User: Which surface of this target, a dipeptidylpeptidase IV N-terminal domain-containing protein from a Gemmatimonadota bacterium, does my minibinder cover?

Target: MQTRVVVIVTGAVAAVASGACQNGEDRAATHIQVIDSSYTESWEPMEDTGTVYRIAIYSRLGADTVRNVIPPAPIVVGDTLVIGLVQVSEDSSTPQRQIFRLRLGQHRVETSPLPDDVWPSYQDLLISPDGRYLAYVGEDTTPANPGTYGIIRDLRTGAIVVRGPGGGGCDCDEDYNHARWFPPDSFEIAVAHNNSGGGWQRFSGKASASRVHVDTLTDEPDWH

Starting binder: KKLVEGVVKDGKLYLKIGKDKFVFEVDDFDIDDIDDLEGLDDLDKRRLKREARRALRKWERSQ

Structure prediction before any mutation:
């Protein structure tokens, strides 16, 4: 109940709706519109971390509403599927983030849990344009060598198809990756060097091929 | 899992884990100060340290 209070209606439209206009299809096919938003975090320095959205999805097969949607913007796959993220907890201190799927025409939202190794902080959890892969920061809680690294996981099989080199060495507190996708399943992930003073590596490739090309960057990428 | 968040604003490091909130002055902050926090288990402290380091590193790169 506490997390469902609509506090702020204005100012959130661009963050979620922009994905609906990106597909290159005509605007009459399938589009997503933010209906409203609410802000569940009361601590001002953290104000950006508690916003959830209610969205409408319009297609030739009717209209649907999805509640508790969180960034990034949901994607439309092949005019048959909308996939994105929801937060399903009424308590902002213990959110359960899940993947939602809506098959157009079925008017029923299905959810599934995130992988167990998702690092428990706000981060962009990026679903590939074909709806099959998830890019995220993974956490290894092994007591001897705890660490974080960039992960691409196949949502269909549950397998890790890309694992960045983070988590090496015993004092690894390396940063999360910056990730972006290119249709249908091509990726770029940037990960900070373990124990380094500021070096970055870029991992690029195609998730379906499990192929990774590695470059060294001199500066943190500016992809966001 | 408890949500862990960190941000630096106006010379202060703000940390949150679950419902617990902590504020440090960036100039006075030592990562080992987190070990002294009451009411957190070892895993929570490790996660909070990671979030603190991430927030500080992000802030330093933006200077």
């Amino acid at each position: 109940m506490q997390t469902r209070v609509v506090v702020i209606v204005t100012g959130a439209v661009a963050a979620v709706a922009s994905g609906a206009c990106q597909n290159g299809e005509d605007r009459a096919a399938t589009h997503i519109q933010v209906i409203d938003s609410s802000y569940t975090e009361s601590w001002e320095p953290m104000e950006d971390t508690g916003t959830v959205y209610r969205i409408a999805i319009y297609s030739r097969l009717g209209a649907d509403t999805v509640r508790n949607v969180i960034p990034p913007a949901p994607i439309v796959v092949g005019d048959t599927l909308v996939i994105g993220l929801v937060q399903v907890s009424e308590d902002s201190s213990t959110p359960q983030r899940q993947i939602f799927r809506l098959r157009l025409g079925q008017h029923r939202v299905e959810t599934s849990p995130l992988p167990d190794d998702v690092w428990p902080s706000y981060q962009d959890l990026l679903i590939s344009p074909d709806g099959r892969y998830l890019a995220y920061v993974g956490e290894d809680t092994t007591p001897a060598n705890p660490g974080t690294y960039g992960i691409i996981r196949d949502l269909r099989t549950g397998a890790i198809v890309v694992r960045g080199p983070g988590g090496g060495g015993c004092d690894c507190d390396e940063d999360y990756n910056h990730a972006r996708w290119f249709p249908p399943d091509s990726f770029e992930i940037a990960v900070a060097h373990n124990n380094s003073g500021g070096g970055w590596q870029r991992f690029s490739g195609k998730a379906s091929a499990s192929r990774v090309h590695v470059d060294t960057l001199t500066d943190e990428p500016d992809w966001h | 899992k408890k949500l862990v968040e960190g941000v630096v604003k106006d010379g202060k490091l703000y940390l949150k884990i679950g419902k617990d909130k902590f504020v440090f002055e960036v100039d006075d902050f030592d990562i080992d100060d987190i070990d002294d926090l009451e009411g957190l288990d070892d895993l929570d402290k490790r996660r909070l340290k990671r979030e603190a380091r991430r927030a500080l590193r992000k802030w330093e790169r933006s200077q």

Model: It covers loops and strands where exposed aromatics and prolines, including the target's Trp43, Pro45, Trp119 and Pro120, lie among acidic residues. All structures and binding effects here are computed, not measured.

User: How does the binder fare with p.Arg47Asn/p.Arg57His? Helical Arg47 touches target Pro120 and pairs with Glu139; Arg57 touches target Asp175.

Model: This mutant is predicted to bind more weakly. Asn47 hydrogen-bonds to target Trp119 but loses the salt bridge, while His57 only grazes Tyr176. Losing positive charge may hurt here.

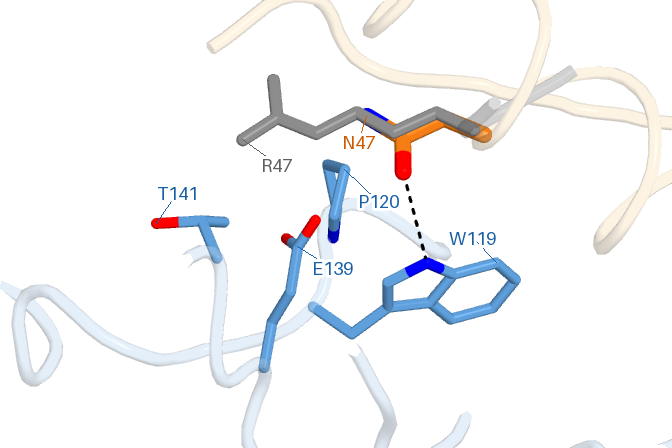
The p.Arg47Asn site near target Trp119, Pro120 and Glu139, with the old side chain gray, the new orange and the target blue. Only one of the repeated predictions is pictured each time, with dashes for its possible hydrogen bonds; the text counts only contacts that most of the models share.

User: And p.Lys1Tyr/p.Lys9Val? Lys1 bonds to target Glu139 and the Asp116 and Val118 backbones, Lys9 to the target's Pro45 backbone.

Model: Predicted binding is weaker, with no reliable placement. Neither new side chain can reproduce lysine's charged hydrogen bonds, which may explain it.

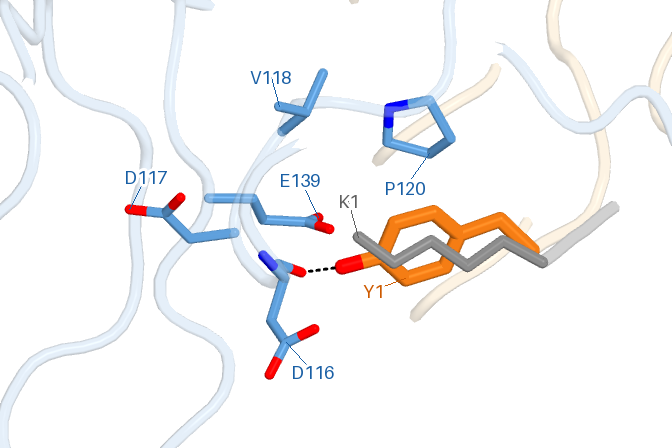
The p.Lys1Tyr site near target Asp116, Val118 and Glu139.

User: What about p.Lys9Val alone, at that Pro45 contact?

Model: Predicted binding is essentially unchanged, although Val9 hardly reaches Pro45. That points to Lys1 as the costlier loss in the pair.

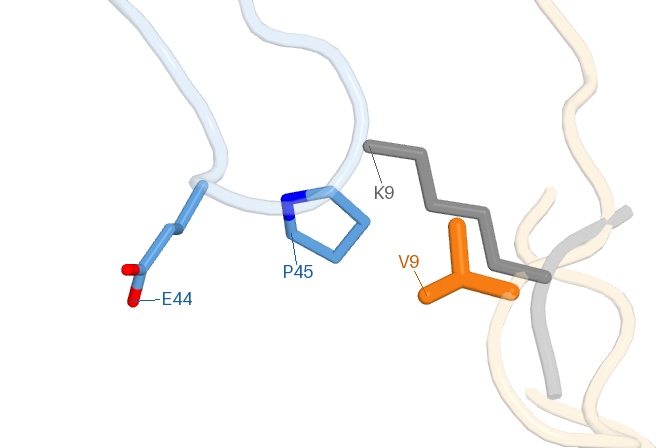
The p.Lys9Val site near target Glu44 and Pro45.

User: What does p.Leu15Met/p.Phe22Tyr do? Both strand residues only brush target Trp43, and Leu15 also Met46.

Model: It is predicted to bind about as tightly. Both replacements remain marginal to the interface, so the starting design stays the current lead.

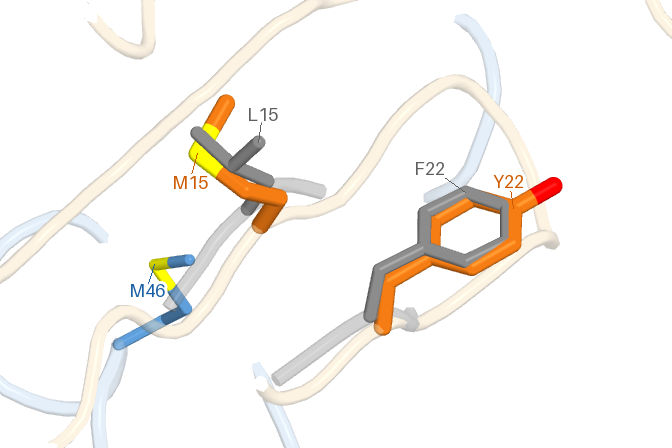
The p.Leu15Met/p.Phe22Tyr sites with target Met46.

User: And p.Leu3Tyr/p.Asp44Glu? Loop residue Leu3 touches target Pro95 and Ser121 and bonds backbone-to-backbone with Ser93; helical Asp44 has no lasting contact.

Model: This mutant is predicted to bind more tightly and becomes the current lead. Tyr3 keeps those contacts and adds packing on target Thr49, Ser93 and Tyr122, while binder Glu44 stays uninvolved. The ring plausibly fills the site better, though neither mutation is isolated.

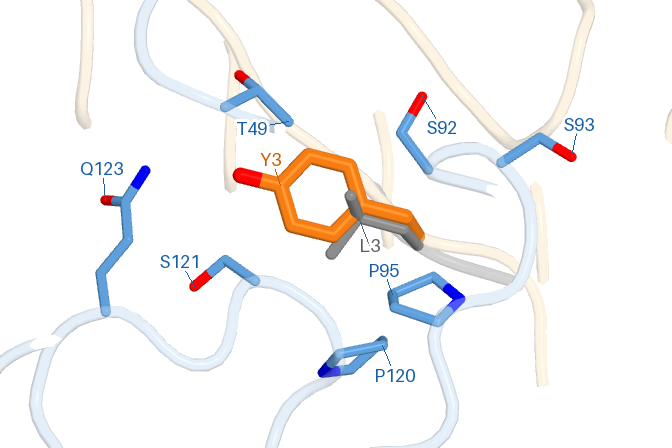
The p.Leu3Tyr site near target Thr49, Ser93, Pro95 and Ser121.

User: How about p.Gly18Thr/p.Arg54Glu? Loop residue Gly18 skims target Ser93; helical Arg54 pairs with target Asp124 and hydrogen-bonds to Asn177.

Model: Much weaker binding is predicted, with no trustworthy arrangement. Glu54 probably repels Asp124, but replacing glycine could also strain the loop.

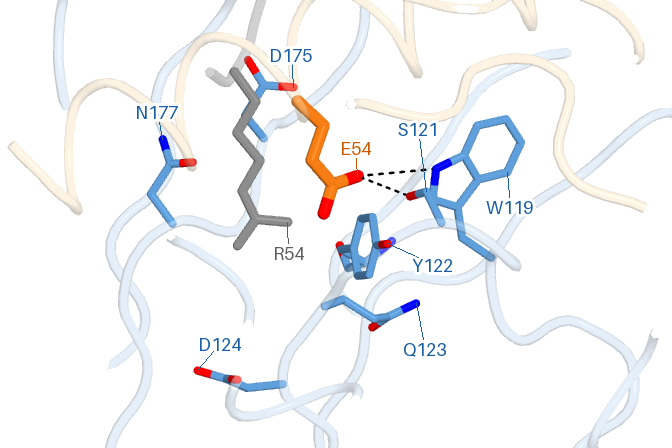
The p.Arg54Glu site near target Asp124 and Asn177.

User: What of p.Glu5Tyr, in the first strand? Glu5 touches target Met46 and hydrogen-bonds to Thr49.

Model: It is predicted to bind more tightly, joining the current lead. Tyr5 rests against target Met46, Thr49 and Gln123. Either added packing or shedding a negative charge could help.

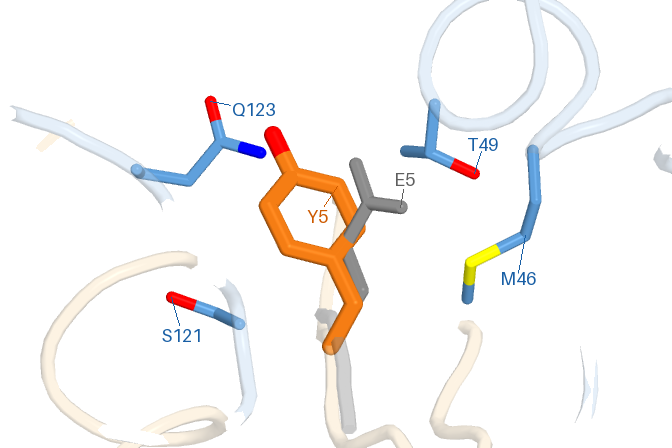
The p.Glu5Tyr site near target Met46, Thr49 and Gln123.

User: And p.Lys21Phe/p.Arg46Trp? Strand residue Lys21 lies against target Trp43, helical Arg46 against target Pro146.

Model: The pair is predicted to bind more weakly. Phe21 keeps Trp43, and Trp46 spreads onto target Trp119, Gly147 and Thr148, but binder Val23 loses Trp43. Extra packing perhaps cannot repay the lost positive charges.

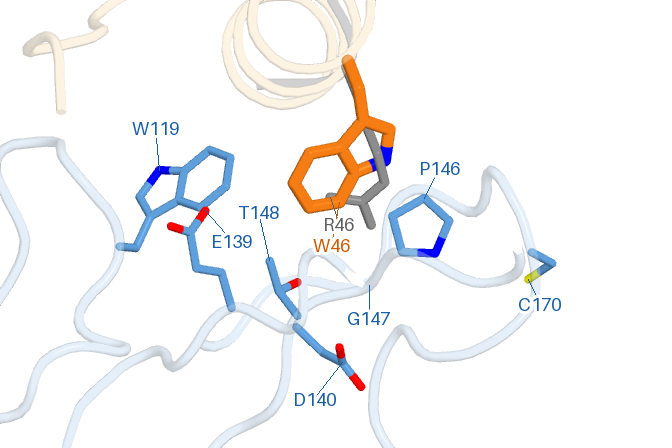
The p.Arg46Trp site near target Trp119, Pro146 and Thr148.

User: What about p.Lys19Trp/p.Lys21Leu? Loop residue Lys19 grazes target Ser93, and Lys21 touches Trp43.

Model: Predicted binding weakens sharply. Leu21 retains Trp43, and Trp19 meets target Asp91 and Ser93, while binder Tyr3 loses its backbone bond to Ser93. Crowding or lost charge may be responsible.

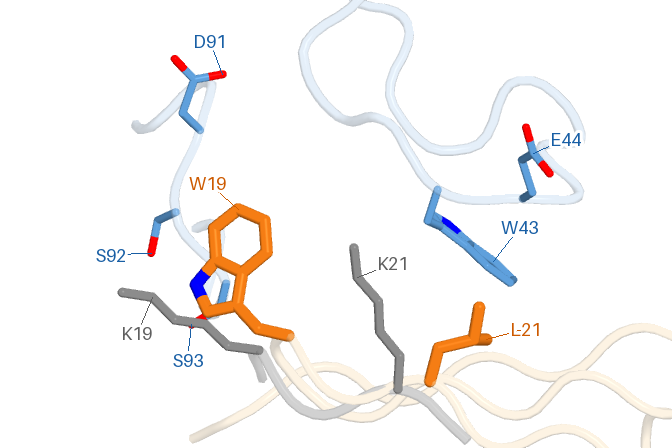
The p.Lys19Trp/p.Lys21Leu sites near target Trp43, Asp91 and Ser93.

User: And p.Lys1Phe/p.Tyr3Trp? Lys1 bonds to the target's Asp116 and Val118 backbones; Tyr3 sits among target Ser93, Pro95, Ser121 and Tyr122.

Model: This mutant is predicted to bind far more weakly. Phe1 touches Pro120 but loses those bonds. Trp3 adds target Arg97 and Pro120, while binder Val4 loses its packing on Trp119 and Pro120, suggesting the larger ring displaces it.

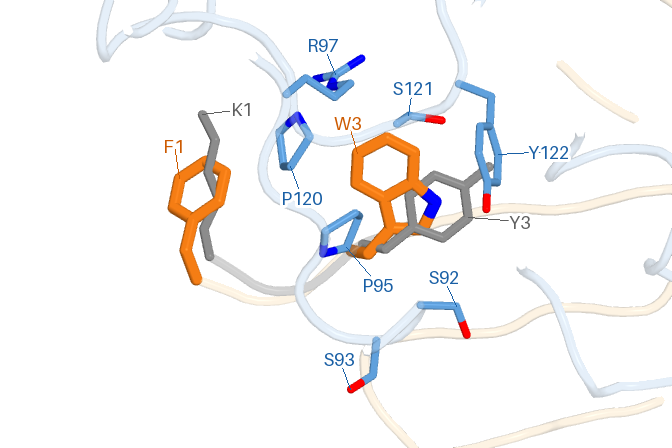
The p.Lys1Phe/p.Tyr3Trp sites near target Pro95, Arg97 and Pro120.

User: How does p.Tyr3Asn/p.Arg57Glu fare? Tyr3 occupies that same site, and Arg57 now has no persistent contact.

Model: It too is predicted to bind far more weakly, without a dependable placement. Asparagine probably underfills the site, and Glu57 may repel nearby target acids.

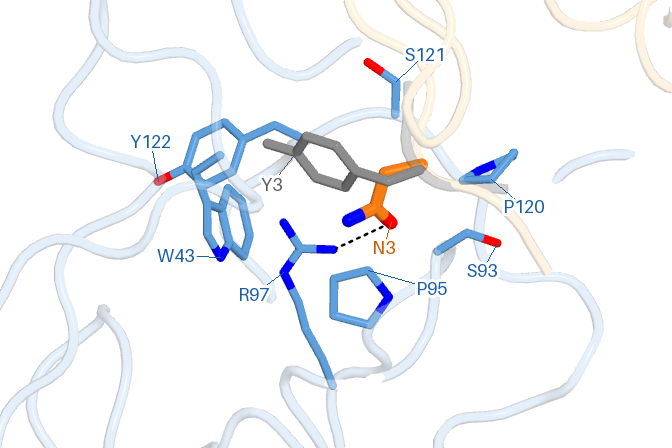
The p.Tyr3Asn site near target Ser93, Pro95 and Tyr122.

User: What about p.Tyr5Ala, where the ring touches target Met46, Thr49 and Gln123?

Model: Predicted binding holds roughly level, though Ala5 touches only Met46. The earlier gain therefore probably owes more to removing glutamate than to adding a ring. The current lead keeps Tyr5.

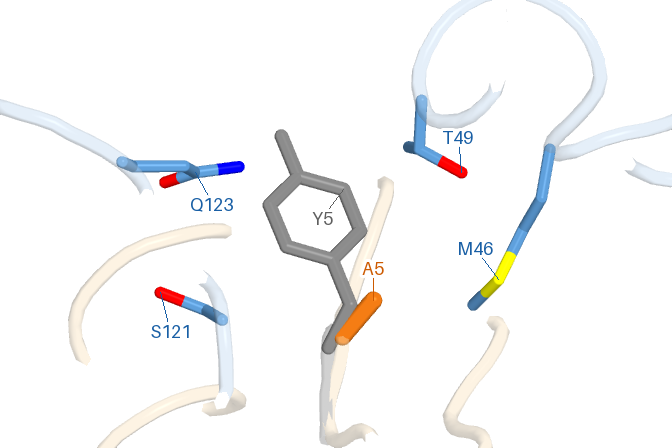
The p.Tyr5Ala site near target Met46, Thr49 and Gln123.

User: And p.Tyr3Trp/p.Lys21Leu, at the contacts with target Pro95 and Trp43 respectively?

Model: Much weaker binding is predicted. Trp3 again reaches target Pro120 as binder Val4 loses it; Leu21 keeps Trp43, but binder Val23 does not. Both mutations appear in other weakened pairs, so blame remains uncertain.

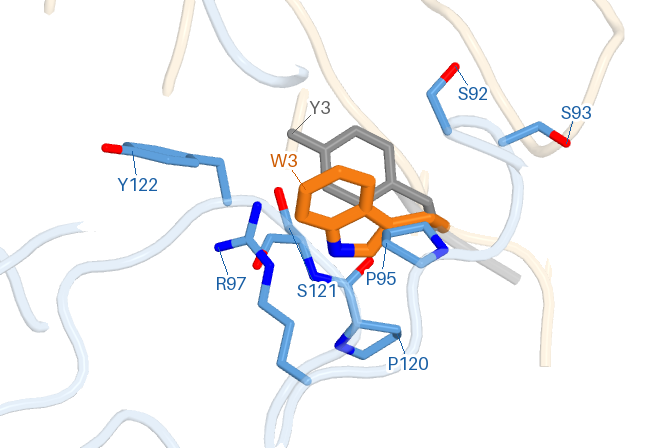
The p.Tyr3Trp site near target Pro95, Arg97 and Pro120.

User: What does p.Tyr14Leu do? In the second strand, Tyr14 covers target Trp43 and Pro45.

Model: The mutant is predicted to bind more weakly. Leu14 keeps only Trp43, suggesting that a broad ring is needed to span both.

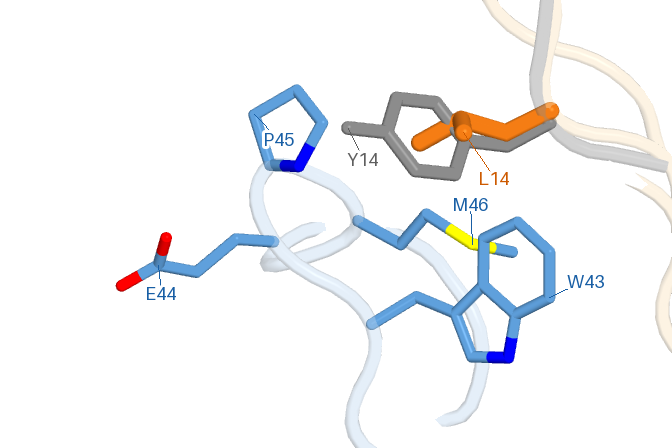
The p.Tyr14Leu site near target Trp43 and Pro45.

User: And p.Arg57His/p.Arg61Lys? Arg57 lacks a stable partner, while Arg61, at the helix's end, packs and pairs with target Glu220.

Model: This mutant is predicted to bind more tightly and becomes the current lead. His57 touches target Tyr176 and hydrogen-bonds to Glu220, while Lys61 preserves the salt bridge. The shorter side chains may fit better together. His57 also accompanies Asn47 in a weakened mutant, so its benefit may depend on context.

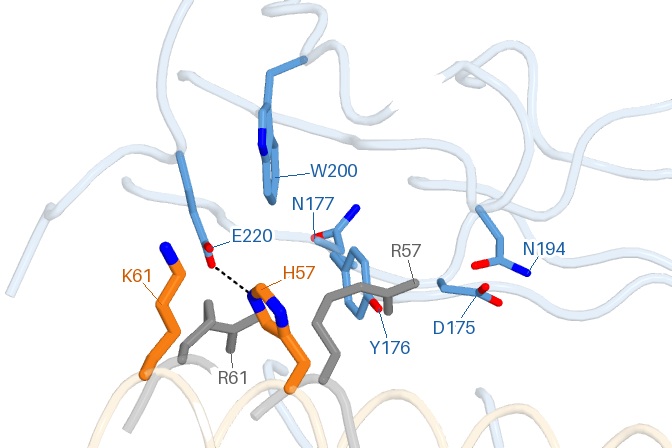
The p.Arg57His/p.Arg61Lys sites near target Tyr176 and Glu220.

User: Which design is best overall?

Model: The current lead, p.Leu3Tyr/p.Glu5Tyr/p.Asp44Glu/p.Arg57His/p.Arg61Lys, is predicted to bind far more tightly than the start, with a confidently modelled interface.

Final binder: KKYVYGVVKDGKLYLKIGKDKFVFEVDDFDIDDIDDLEGLDDLEKRRLKREARRALHKWEKSQ

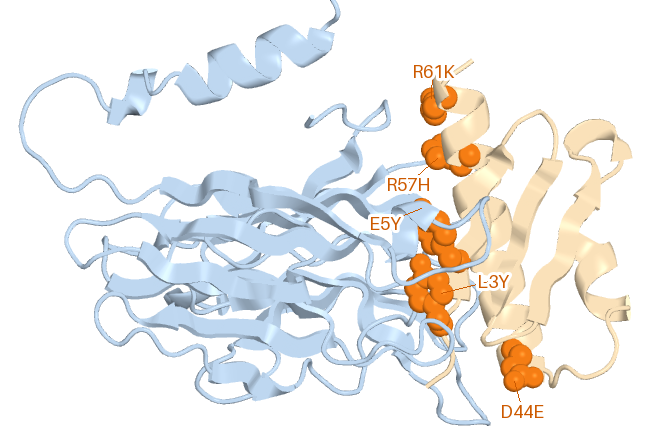
The final complex, with the target pale blue, the binder pale orange and changed side chains as orange spheres.

User: What does this target want from a binder?

Model: The predictions favor tyrosine at binder position 3 against target Pro95 and Tyr122, and at 14 across Trp43 and Pro45, with an uncharged residue at 5. They favor keeping binder Lys1 for its hydrogen bonds and Val4 against target Pro120.

Along the helix, they favor positive side chains facing target acids: Arg46 with Asp173, Arg47 with Glu139 and Arg54 with Asp124, plus His57 and Lys61 together at Glu220. Binder positions 9, 15 and 22 tolerate the changes tried.

They disfavor leucine at 14 and, on evidence from paired mutations only, tryptophan or asparagine at 3, glutamate at 54 or 57, and hydrophobic replacements for Lys1, Lys19, Lys21 or Arg46.